# Fitting an antibody to an acidic, helical surface

A lone phenylalanine stood out on the target's binding site, the only aromatic residue in a patch dominated by aspartate and glutamate. The target was a bacterial pyridoxamine 5'-phosphate oxidase N-terminal domain-containing protein, and the binder was an antibody Fv.

Target sequence: MCLIYRFNVPNRFQNIQFRQEIFGWRYMELAEAMSLLTENHTAVAITVNKAGNPQSTVVTTGMVDGKLCWISRGRTIKVKNIERTGRATVTVLNLVTRRYVTVEGTAIISHWPEETDEIDDHVKLLKEVYIAMDRSPSQSDFEFSETMKEEKRTVISITPEFVYGSLTQR

Starting antibody: VH: EVQLVESGGGLVQPGGSLRLSCATSGYTFDNYAMHWVRQAPGKGLEWVASIFVDKGKTNYNQRFKGRFTISLDKSKRTAYLQMNSLRAEDTAVYYCASGGFNYFDYWGQGTLVTVSS VL: DIQMTQSPSSLSASVGDRVTITCRASQSVRKGIFNRLHWYQQKPGKAPKVLISYAKTLQSGVPSRFSGSGSGTDFTLTISSLQPEDFATYYCQHSRYTPRTFGQGTKVEIK

Modelled complex:
């Protein structure tokens, strides 16, 4: 009969000082990471499923109003995980230099809205995220809006609470 | 090319009525809102009413106390402003505009309404 | 109703000048992260033209010398280097609540 060991780690470690004291991690200020986060767009998004396991997906990211954002279809596994947990962890990479920044924080899902006046707000947000991802649309504002109304994409936004990584070229 | 063309302005006596029309072309009419905005001579801009084309939902500036009604004919891609019980202070250039519900992307050149005895 | 107050009501400036126009709302025009404040240019005898939406987003075809900033109740339109075609009246407009209202306008004239 196999013995199973379980380590009880508190599930709600949100305090940066507590994490530094327990795990010895070094965190940086968001300002230190902004160059890498704004100039690099290849990322791995990590969410936690119902079983408590991490699920990772390659995404394209951009910084909008101090939040790390990407665009998704509204019914993906990572959207469902975020709706349940309210959190995500994303590592943004420079593939040439191997520098990276990981952002962890509260995640908000902005689905395609049902209210008519909010549709314009959401289209404006989508355009800002596309620009931040270095994918600026070439369409006119009217044509872009028509495309967005057909696609009805979701925006995922992370408020950075813990920021860490390596800014030194490897 | 997006085009909006107003018509139906003119001279009317106080207490009278007019219906303004705004014919549109060059975009998907049902995807946007239609708006009426007016400008009295030498004065600023004043929002009058909006209509949400696909669902027909209306919003009004209550300053006009129900005297003005916005409506649509989708088959003609046309919006209307019915103005009743007109007063001298309703004298203005009336613009139609299109776009989203928040700001006005495209404007017609306006039609003058003069209310005078 | 939200009152939108622009300052100044008029100004005289020369080509090449930096021009700053402010717009103050009587209450916040922000909904969530969205500042529902928009800027228009109007030349005499012509319809208004939208320049900036959502406080800072430059519309297609609008020159980069135009910019917007601000949040909540206080907003600014800036023209970094005034050109001959920029002499016009400028309006701010909110869309936070019904009724949508415009500022009283700022007339920019040749000095």
């Amino acid at each position: 009969m196999c013995l199973i060991y379980r380590f009880n780690v508190p599930n709600r470690f949100q305090n940066i000082q507590f994490r530094q004291e327990i795990f010895g991690w070094r965190y940086m200020e968001l300002a230190e990471a902004m160059s890498l986060l704004t100039e690099n767009h290849t990322a791995v998004a990590i969410t936690v499923n119902k079983a408590g396991n991490p699920q990772s997906t390659v995404v394209t990211t951009g910084m909008v109003d101090g939040k790390l954002c990407w665009i998704s279809r509204g019914r993906t596994i990572k959207v469902k995980n975020i709706e349940r947990t309210g959190r995500a962890t994303v590592t943004v990479l420079n593939l040439v230099t191997r520098r990276y920044v990981t952002v962890e924080g509260t995640a908000i899902i902005s689905h395609w809205p049902e209210e008519t006046d909010e549709i314009d707000d959401h289209v404006k947000l989508l355009k800002e995220v596309y620009i931040a991802m270095d994918r600026s649309p070439s369409q006119s504002d009217f044509e872009f809006s028509e495309t967005m109304k057909e696609e009805k994409r979701t925006v995922i936004s992370i408020t950075p609470e813990f920021v860490y990584g390596s800014l030194t070229q490897r | 090319e997006v085009q909006l063309v107003e018509s139906g302005g003119g001279l009317v006596q106080p207490g009278g009525s007019l219906r303004l029309s705004c014919a549109t072309s060059g975009y998907t009419f049902d995807n946007y809102a239609m708006h009426w905005v007016r400008q009295a001579p030498g004065k600023g801009l004043e929002w009058v009413a909006s209509i949400f084309v696909d669902k027909g939902k209306t919003n009004y500036n209550q300053r006009f106390k129900g005297r003005f009604t916005i409506s649509l004919d989708k088959s003609k891609r046309t919006a209307y402003l019915q103005m009743n019980s007109l007063r001298a202070e309703d004298t203005a250039v009336y613009y139609c505009a299109s776009g989203g519900f928040n700001y006005f992307d495209y404007w017609g050149q306006g039609t003058l309404v003069t209310v005078s005895s | 109703d939200i009152q939108m107050t622009q300052s100044p009501s008029s100004l005289s400036a020369s080509v090449g000048d930096r021009v700053t126009i402010t717009c103050r709302a009587s209450q916040s025009v922000r909904k969530g992260i969205f500042n529902r404040l928009h800027w228009y240019q109007q030349k005499p005898g012509k319809a208004p033209k939208v320049l900036i939406s959502y406080a800072k987003t430059l519309q297609s075809g609008v020159p980069s010398r135009f910019s917007g900033s601000g949040s909540g109740t206080d907003f600014t339109l800036t023209i970094s280097s005034l050109q001959p075609e920029d002499f016009a009246t400028y309006y701010c407009q909110h869309s936070r609540y019904t009724p949508r209202t415009f500022g009283q306008g700022t007339k920019v004239e040749i000095k």

That phenylalanine, target F142, sat in a helical stretch with D141, E146, K149 and E150. In the starting design, heavy-chain V2, Y27, Y32 and Y106 gathered around it. Another helical stretch of the target, from T116 to L125, presented the acids D117, E118, D120 and D121 to the antibody's binding loops, or CDRs. Residues are numbered sequentially along each chain, not by an antibody convention.

All structures and binding effects here came from computation, not experiment. Each trial made one mutation in the baseline, the best design so far.

## CDR-H1 beside the phenylalanine

Trial 1 changed Y to N at position 32 of the heavy chain. The variant was expected to bind far more tightly than the starting design. The tyrosine had rested against target F142 and E146. Asparagine kept the F142 contact and formed hydrogen bonds with target E146 and K149, suggesting that a compact amide, able to both donate and accept, suited these oppositely charged neighbors. This became the baseline.

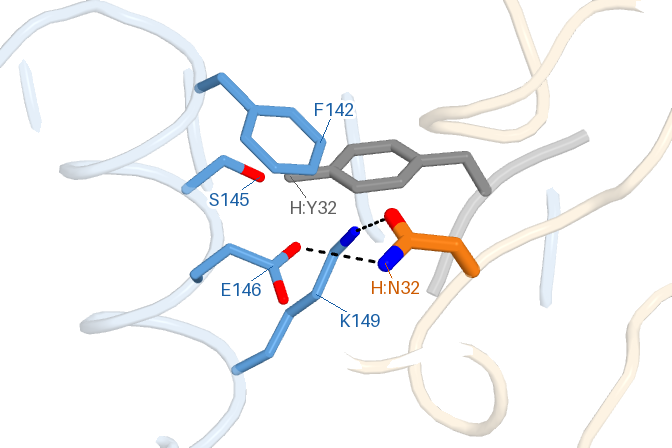
Heavy-chain Y to N at position 32, with the old side chain gray, the new one orange, and target F142, S145, E146 and K149 blue. These views use one predicted model apiece and draw its polar contacts as dashes; the discussion ignores those that don't recur across predictions.

## Aromatic rings along the acidic helix

Trial 2 changed F to Y at position 101 in heavy-chain CDR-H3. Modelled with the target, the variant seemed about the same as a binder. Either ring lay against target T116 and D117, while the backbone hydrogen-bonded to D120. The added hydroxyl found no partner, and the baseline kept phenylalanine.

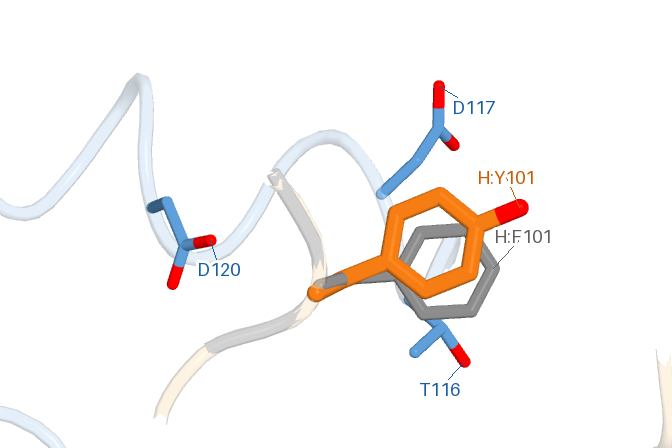
Heavy-chain F to Y at position 101, with target T116, D117 and D120.

Trial 3, F to Y at position 52 in heavy-chain CDR-H2, was predicted to leave complex formation essentially unaffected. Tyrosine touched target T116 just as phenylalanine had, without adding a hydrogen bond. The mutation was not kept.

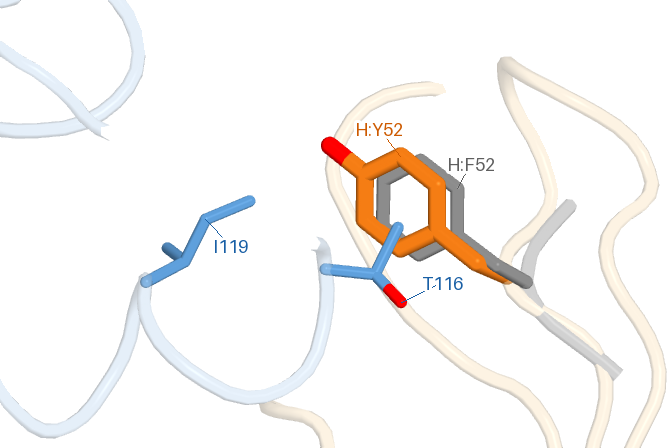
Heavy-chain F to Y at position 52, near target T116 and I119.

Trial 4 changed Y to F at position 54 in light-chain CDR-L2, giving a worse predicted binder than the baseline. The ring still met target D120, D121 and K124, but removing the hydroxyl ended its hydrogen bonding to the side chain and backbone of D121. That probably explained the decline, although light-chain K31 also lost its salt bridge to target D117. Tyrosine stayed.

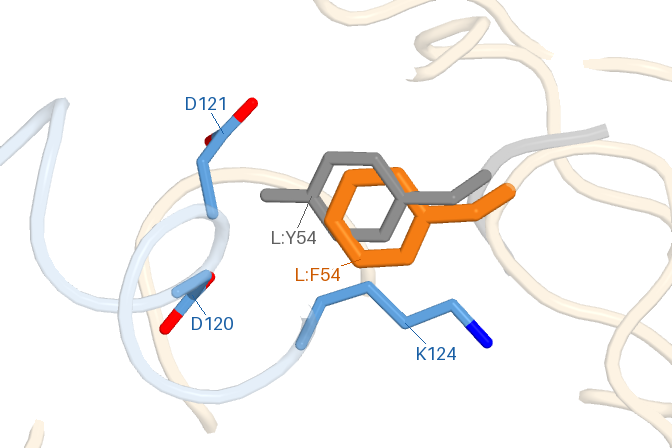
Light-chain Y to F at position 54, with target D120, D121 and K124.

## CDR-H1 and CDR-L2 along the F142 helix

Trial 5 changed N to Q at position 31 in heavy-chain CDR-H1. One would expect this variant to bind more weakly than the baseline. Both residues hydrogen-bonded to target K149 through their backbone, but the longer glutamine leaned on K149 and gave up asparagine's hydrogen bond to target E150. Its amide may have been carried too far out to find a partner. The mutation was dropped.

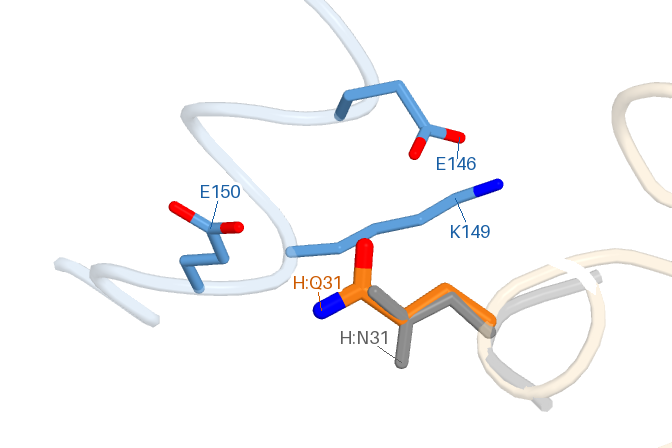
Heavy-chain N to Q at position 31, beside target E146, K149 and E150.

Trial 6 changed N to P at position 32 of the heavy chain. In the model, this appeared to be a far weaker binder. Asparagine had engaged target F142, E146 and K149, whereas the proline variant could not be placed reliably, leaving its contacts unknown. Proline has no polar side chain and restricts the backbone, so it may have both removed hydrogen bonds and distorted the loop. Asparagine stayed.

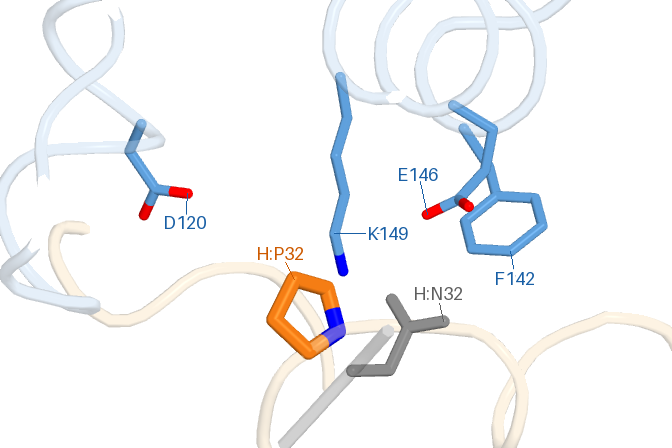
Heavy-chain N to P at position 32, with target D120, F142, E146 and K149.

Trial 7, Q to K at position 59 in light-chain CDR-L2, was predicted to favor complex formation. Glutamine had only grazed target D141, while lysine lay against it and formed a salt bridge. Pairing with this acid plausibly supplied the gain, though several heavy-chain contacts shifted too. Light-chain K59 joined heavy-chain N32 in the baseline.

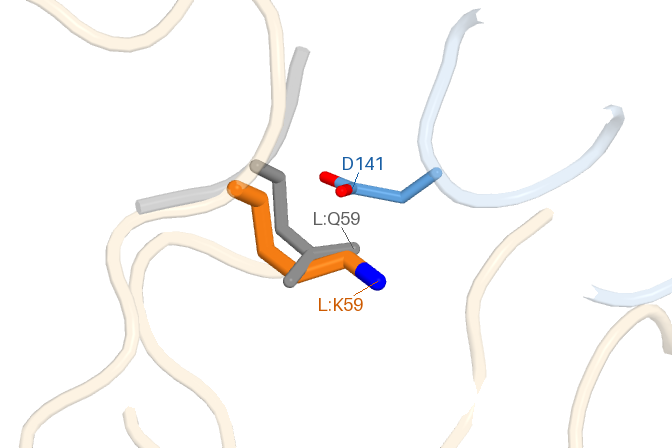
Light-chain Q to K at position 59, beside target D141.

## The light chain across the acidic helix

Trial 8 applied Y to F at position 54 of the light chain to this updated baseline. The result was a far worse predicted binder. As before, the ring stayed against target D120, D121 and K124 while its hydrogen bonds to D121 disappeared. Seeing the same loss in both backgrounds strengthened the case that the hydroxyl mattered, and tyrosine was retained.

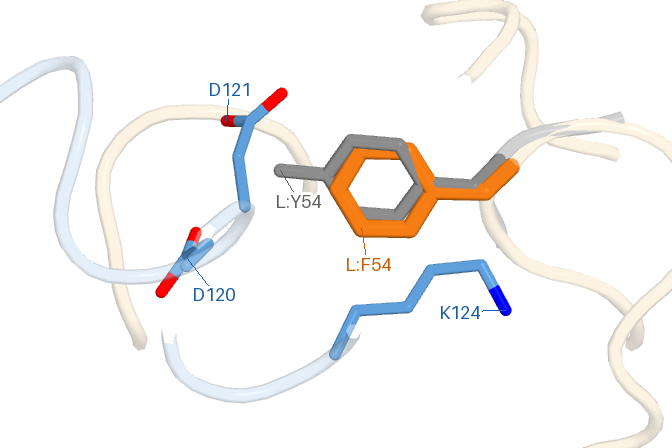
Light-chain Y to F at position 54, shown against target D120, D121 and K124.

Trial 9 changed F to L at position 34 in light-chain CDR-L1. The variant was expected to hold the target more weakly than the baseline. Phenylalanine had spanned target D121, K124 and L125, but leucine no longer reached L125. A smaller, branched side chain perhaps covered this surface less well than a flat ring. The baseline was unchanged.

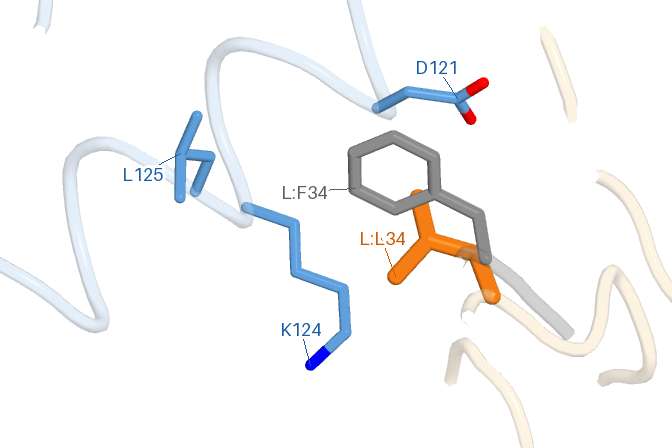
Light-chain F to L at position 34, with target D121, K124 and L125.

Trial 10 changed F to Y at position 34 of the light chain. The modelled complex seemed about as strong as the baseline's. Tyrosine also lost target L125, but it kept a ring against D121 and K124 and added a hydrogen bond to the D121 backbone. The L125 contact therefore looked dispensable, given the ring, the new bond or both. With no clear gain, phenylalanine stayed.

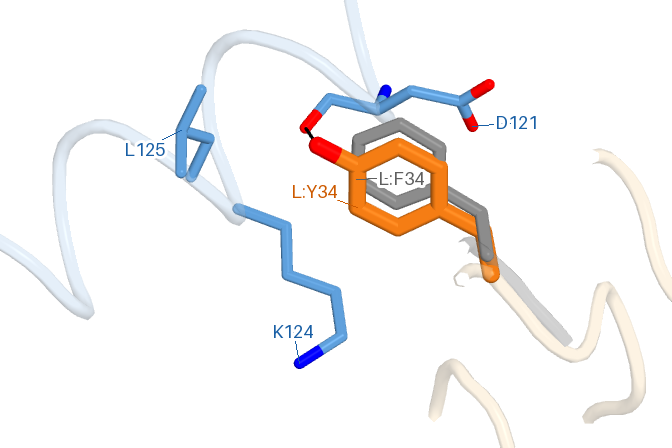
Light-chain F to Y at position 34, with target D121, K124 and L125.

Trial 11, K to G at position 31 in light-chain CDR-L1, was computed to strongly disfavor complex formation. Lysine had formed salt bridges with target D117 and E118, whereas glycine made no lasting contact. Losing a positive charge beside these acids was the likely cause, and a new bridge from heavy-chain K57 to target D117 evidently did not compensate. The mutation was discarded.

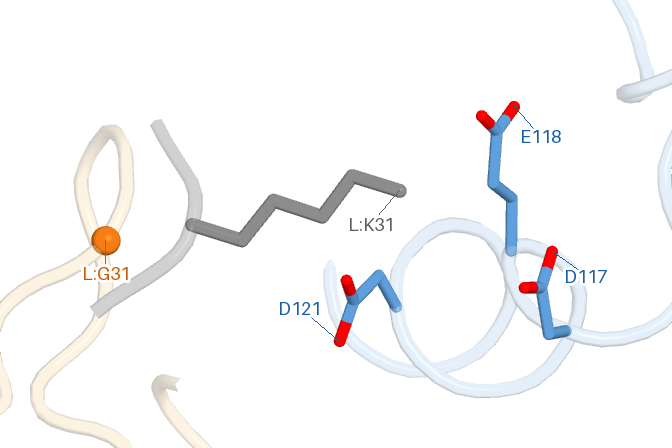
Light-chain K to G at position 31, near target D117, E118 and D121.

## CDR-H3 beside target D120

Trial 12 changed F to L at position 101 of the heavy chain, producing a worse predicted binder than the baseline. In this background, phenylalanine touched target T116, I119, D120 and K149, reaching both helical stretches. Leucine preserved the backbone hydrogen bond to D120 but rested only on T116 and D117. The ring's broader surface seemed useful, and it stayed.

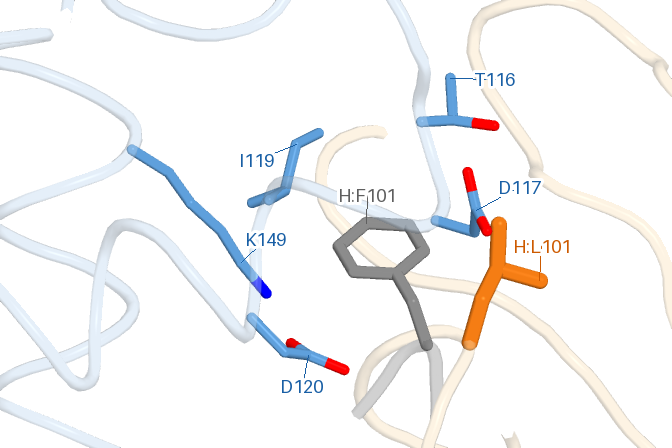
Heavy-chain F to L at position 101, among target T116, D117, I119, D120 and K149.

Trial 13 changed F to R at position 101 of the heavy chain. One would expect far weaker binding from this variant. No dependable bound arrangement emerged to compare with phenylalanine's contacts, so any explanation was tentative. Despite the nearby acids, a long, charged side chain may have been a poor substitute for a ring lying against target I119 and the positive K149. The baseline stood.

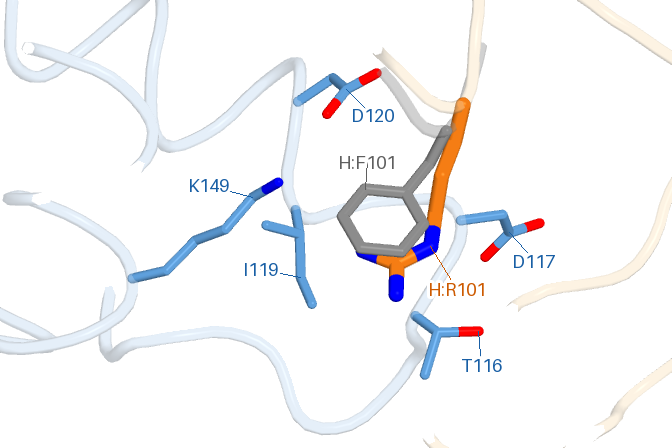
Heavy-chain F to R at position 101, among target T116, D117, I119, D120 and K149.

## The heavy chain around the F142 helix

Trial 14 changed N to L at position 31 of the heavy chain. Modelled in the complex, the variant appeared to be a stronger binder. In this baseline, asparagine offered only its backbone hydrogen bond to target K149. Leucine kept that bond and nestled against target E146, K149 and E150. Charged residues have nonpolar stems, which probably suited leucine better than either amide tried here. Heavy-chain L31 was carried forward.

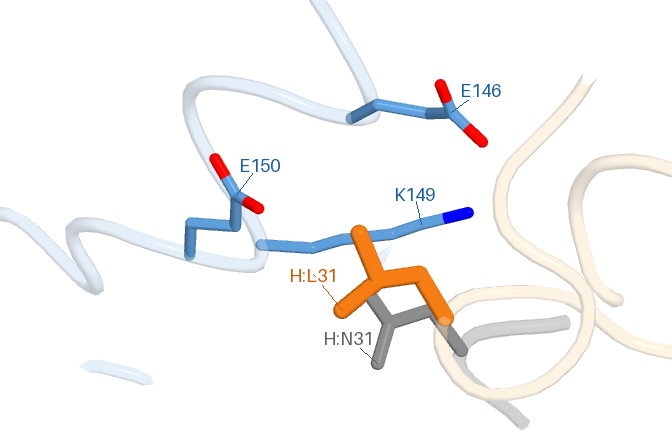
Heavy-chain N to L at position 31, beside target E146, K149 and E150.

Trial 15, N to Y at position 32 of the heavy chain, restored the starting residue and was predicted to strongly disfavor complex formation. Tyrosine pressed against target F142, E146 and K149 and hydrogen-bonded to the backbone of F142 and E146. Yet asparagine's bonds to the E146 and K149 side chains were gone. As in trial 1, those bonds seemed more valuable than extra bulk, and asparagine remained.

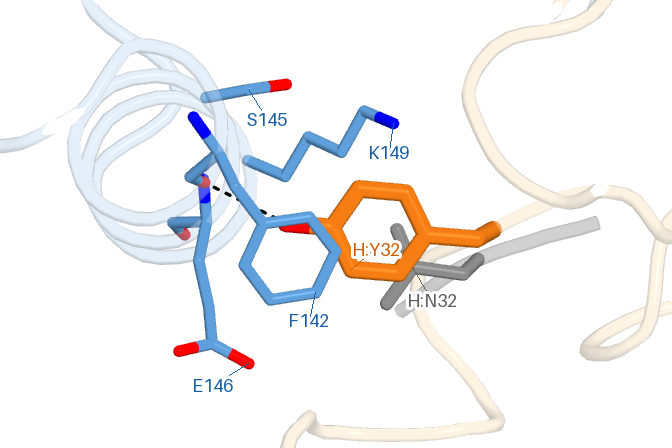
Heavy-chain N to Y at position 32, with target F142, S145, E146 and K149.

Trial 16 changed Y to K at position 106 in heavy-chain CDR-H3. The variant was computed to be a worse binder than the baseline. Both side chains touched target F142, so the local contacts did not readily explain the result. Lysine may have been a poorer partner for that ring, and elsewhere heavy-chain K57 lost a salt bridge to target E115. Tyrosine was kept.

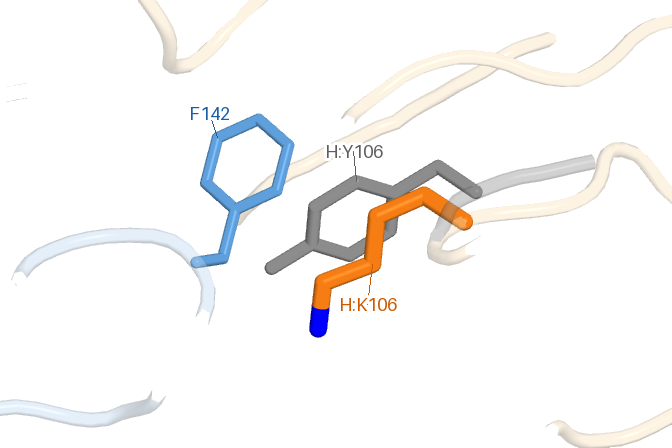
Heavy-chain Y to K at position 106, beside target F142.

## The whole interface

The best design came from trial 14 and was predicted to bind far better than the start. It carried Y to N at position 32 and N to L at position 31 of the heavy chain, plus Q to K at position 59 of the light chain.

Final antibody: VH: EVQLVESGGGLVQPGGSLRLSCATSGYTFDLNAMHWVRQAPGKGLEWVASIFVDKGKTNYNQRFKGRFTISLDKSKRTAYLQMNSLRAEDTAVYYCASGGFNYFDYWGQGTLVTVSS VL: DIQMTQSPSSLSASVGDRVTITCRASQSVRKGIFNRLHWYQQKPGKAPKVLISYAKTLKSGVPSRFSGSGSGTDFTLTISSLQPEDFATYYCQHSRYTPRTFGQGTKVEIK

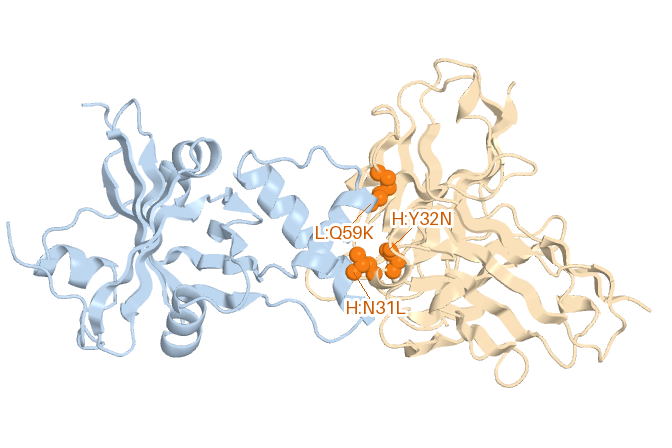
The whole final complex, with the target pale blue, the antibody pale orange and the side chains that differ from the start as orange spheres.

Along the target's F142 helix, the predictions favored a small amide at heavy-chain position 32, bonding to target E146 and K149, and a nonpolar leucine beside it at position 31. They preferred tyrosine to lysine at heavy-chain position 106, against target F142. They also favored lysine at light-chain position 59 near target D141, although the final model showed that pair touching without a salt bridge.

Along the acidic helix, the predictions favored a positive charge at light-chain position 31 for target D117 and E118, a tyrosine hydroxyl at light-chain position 54 for target D121, and aromatic rings at light-chain position 34 and heavy-chain position 101. Phenylalanine and tyrosine served about equally at those last positions, as they did at heavy-chain position 52. Light-chain R36 and heavy-chain N102 also engaged the acids, but neither was varied.

The predictions argued against proline or tyrosine at heavy-chain position 32, glutamine at heavy-chain position 31, and trading the rings at light-chain position 34 or heavy-chain position 101 for leucine. Nor did an acidic target welcome positive charge everywhere: it was favored where it directly faced an acid, and disfavored where it replaced a CDR-H3 ring.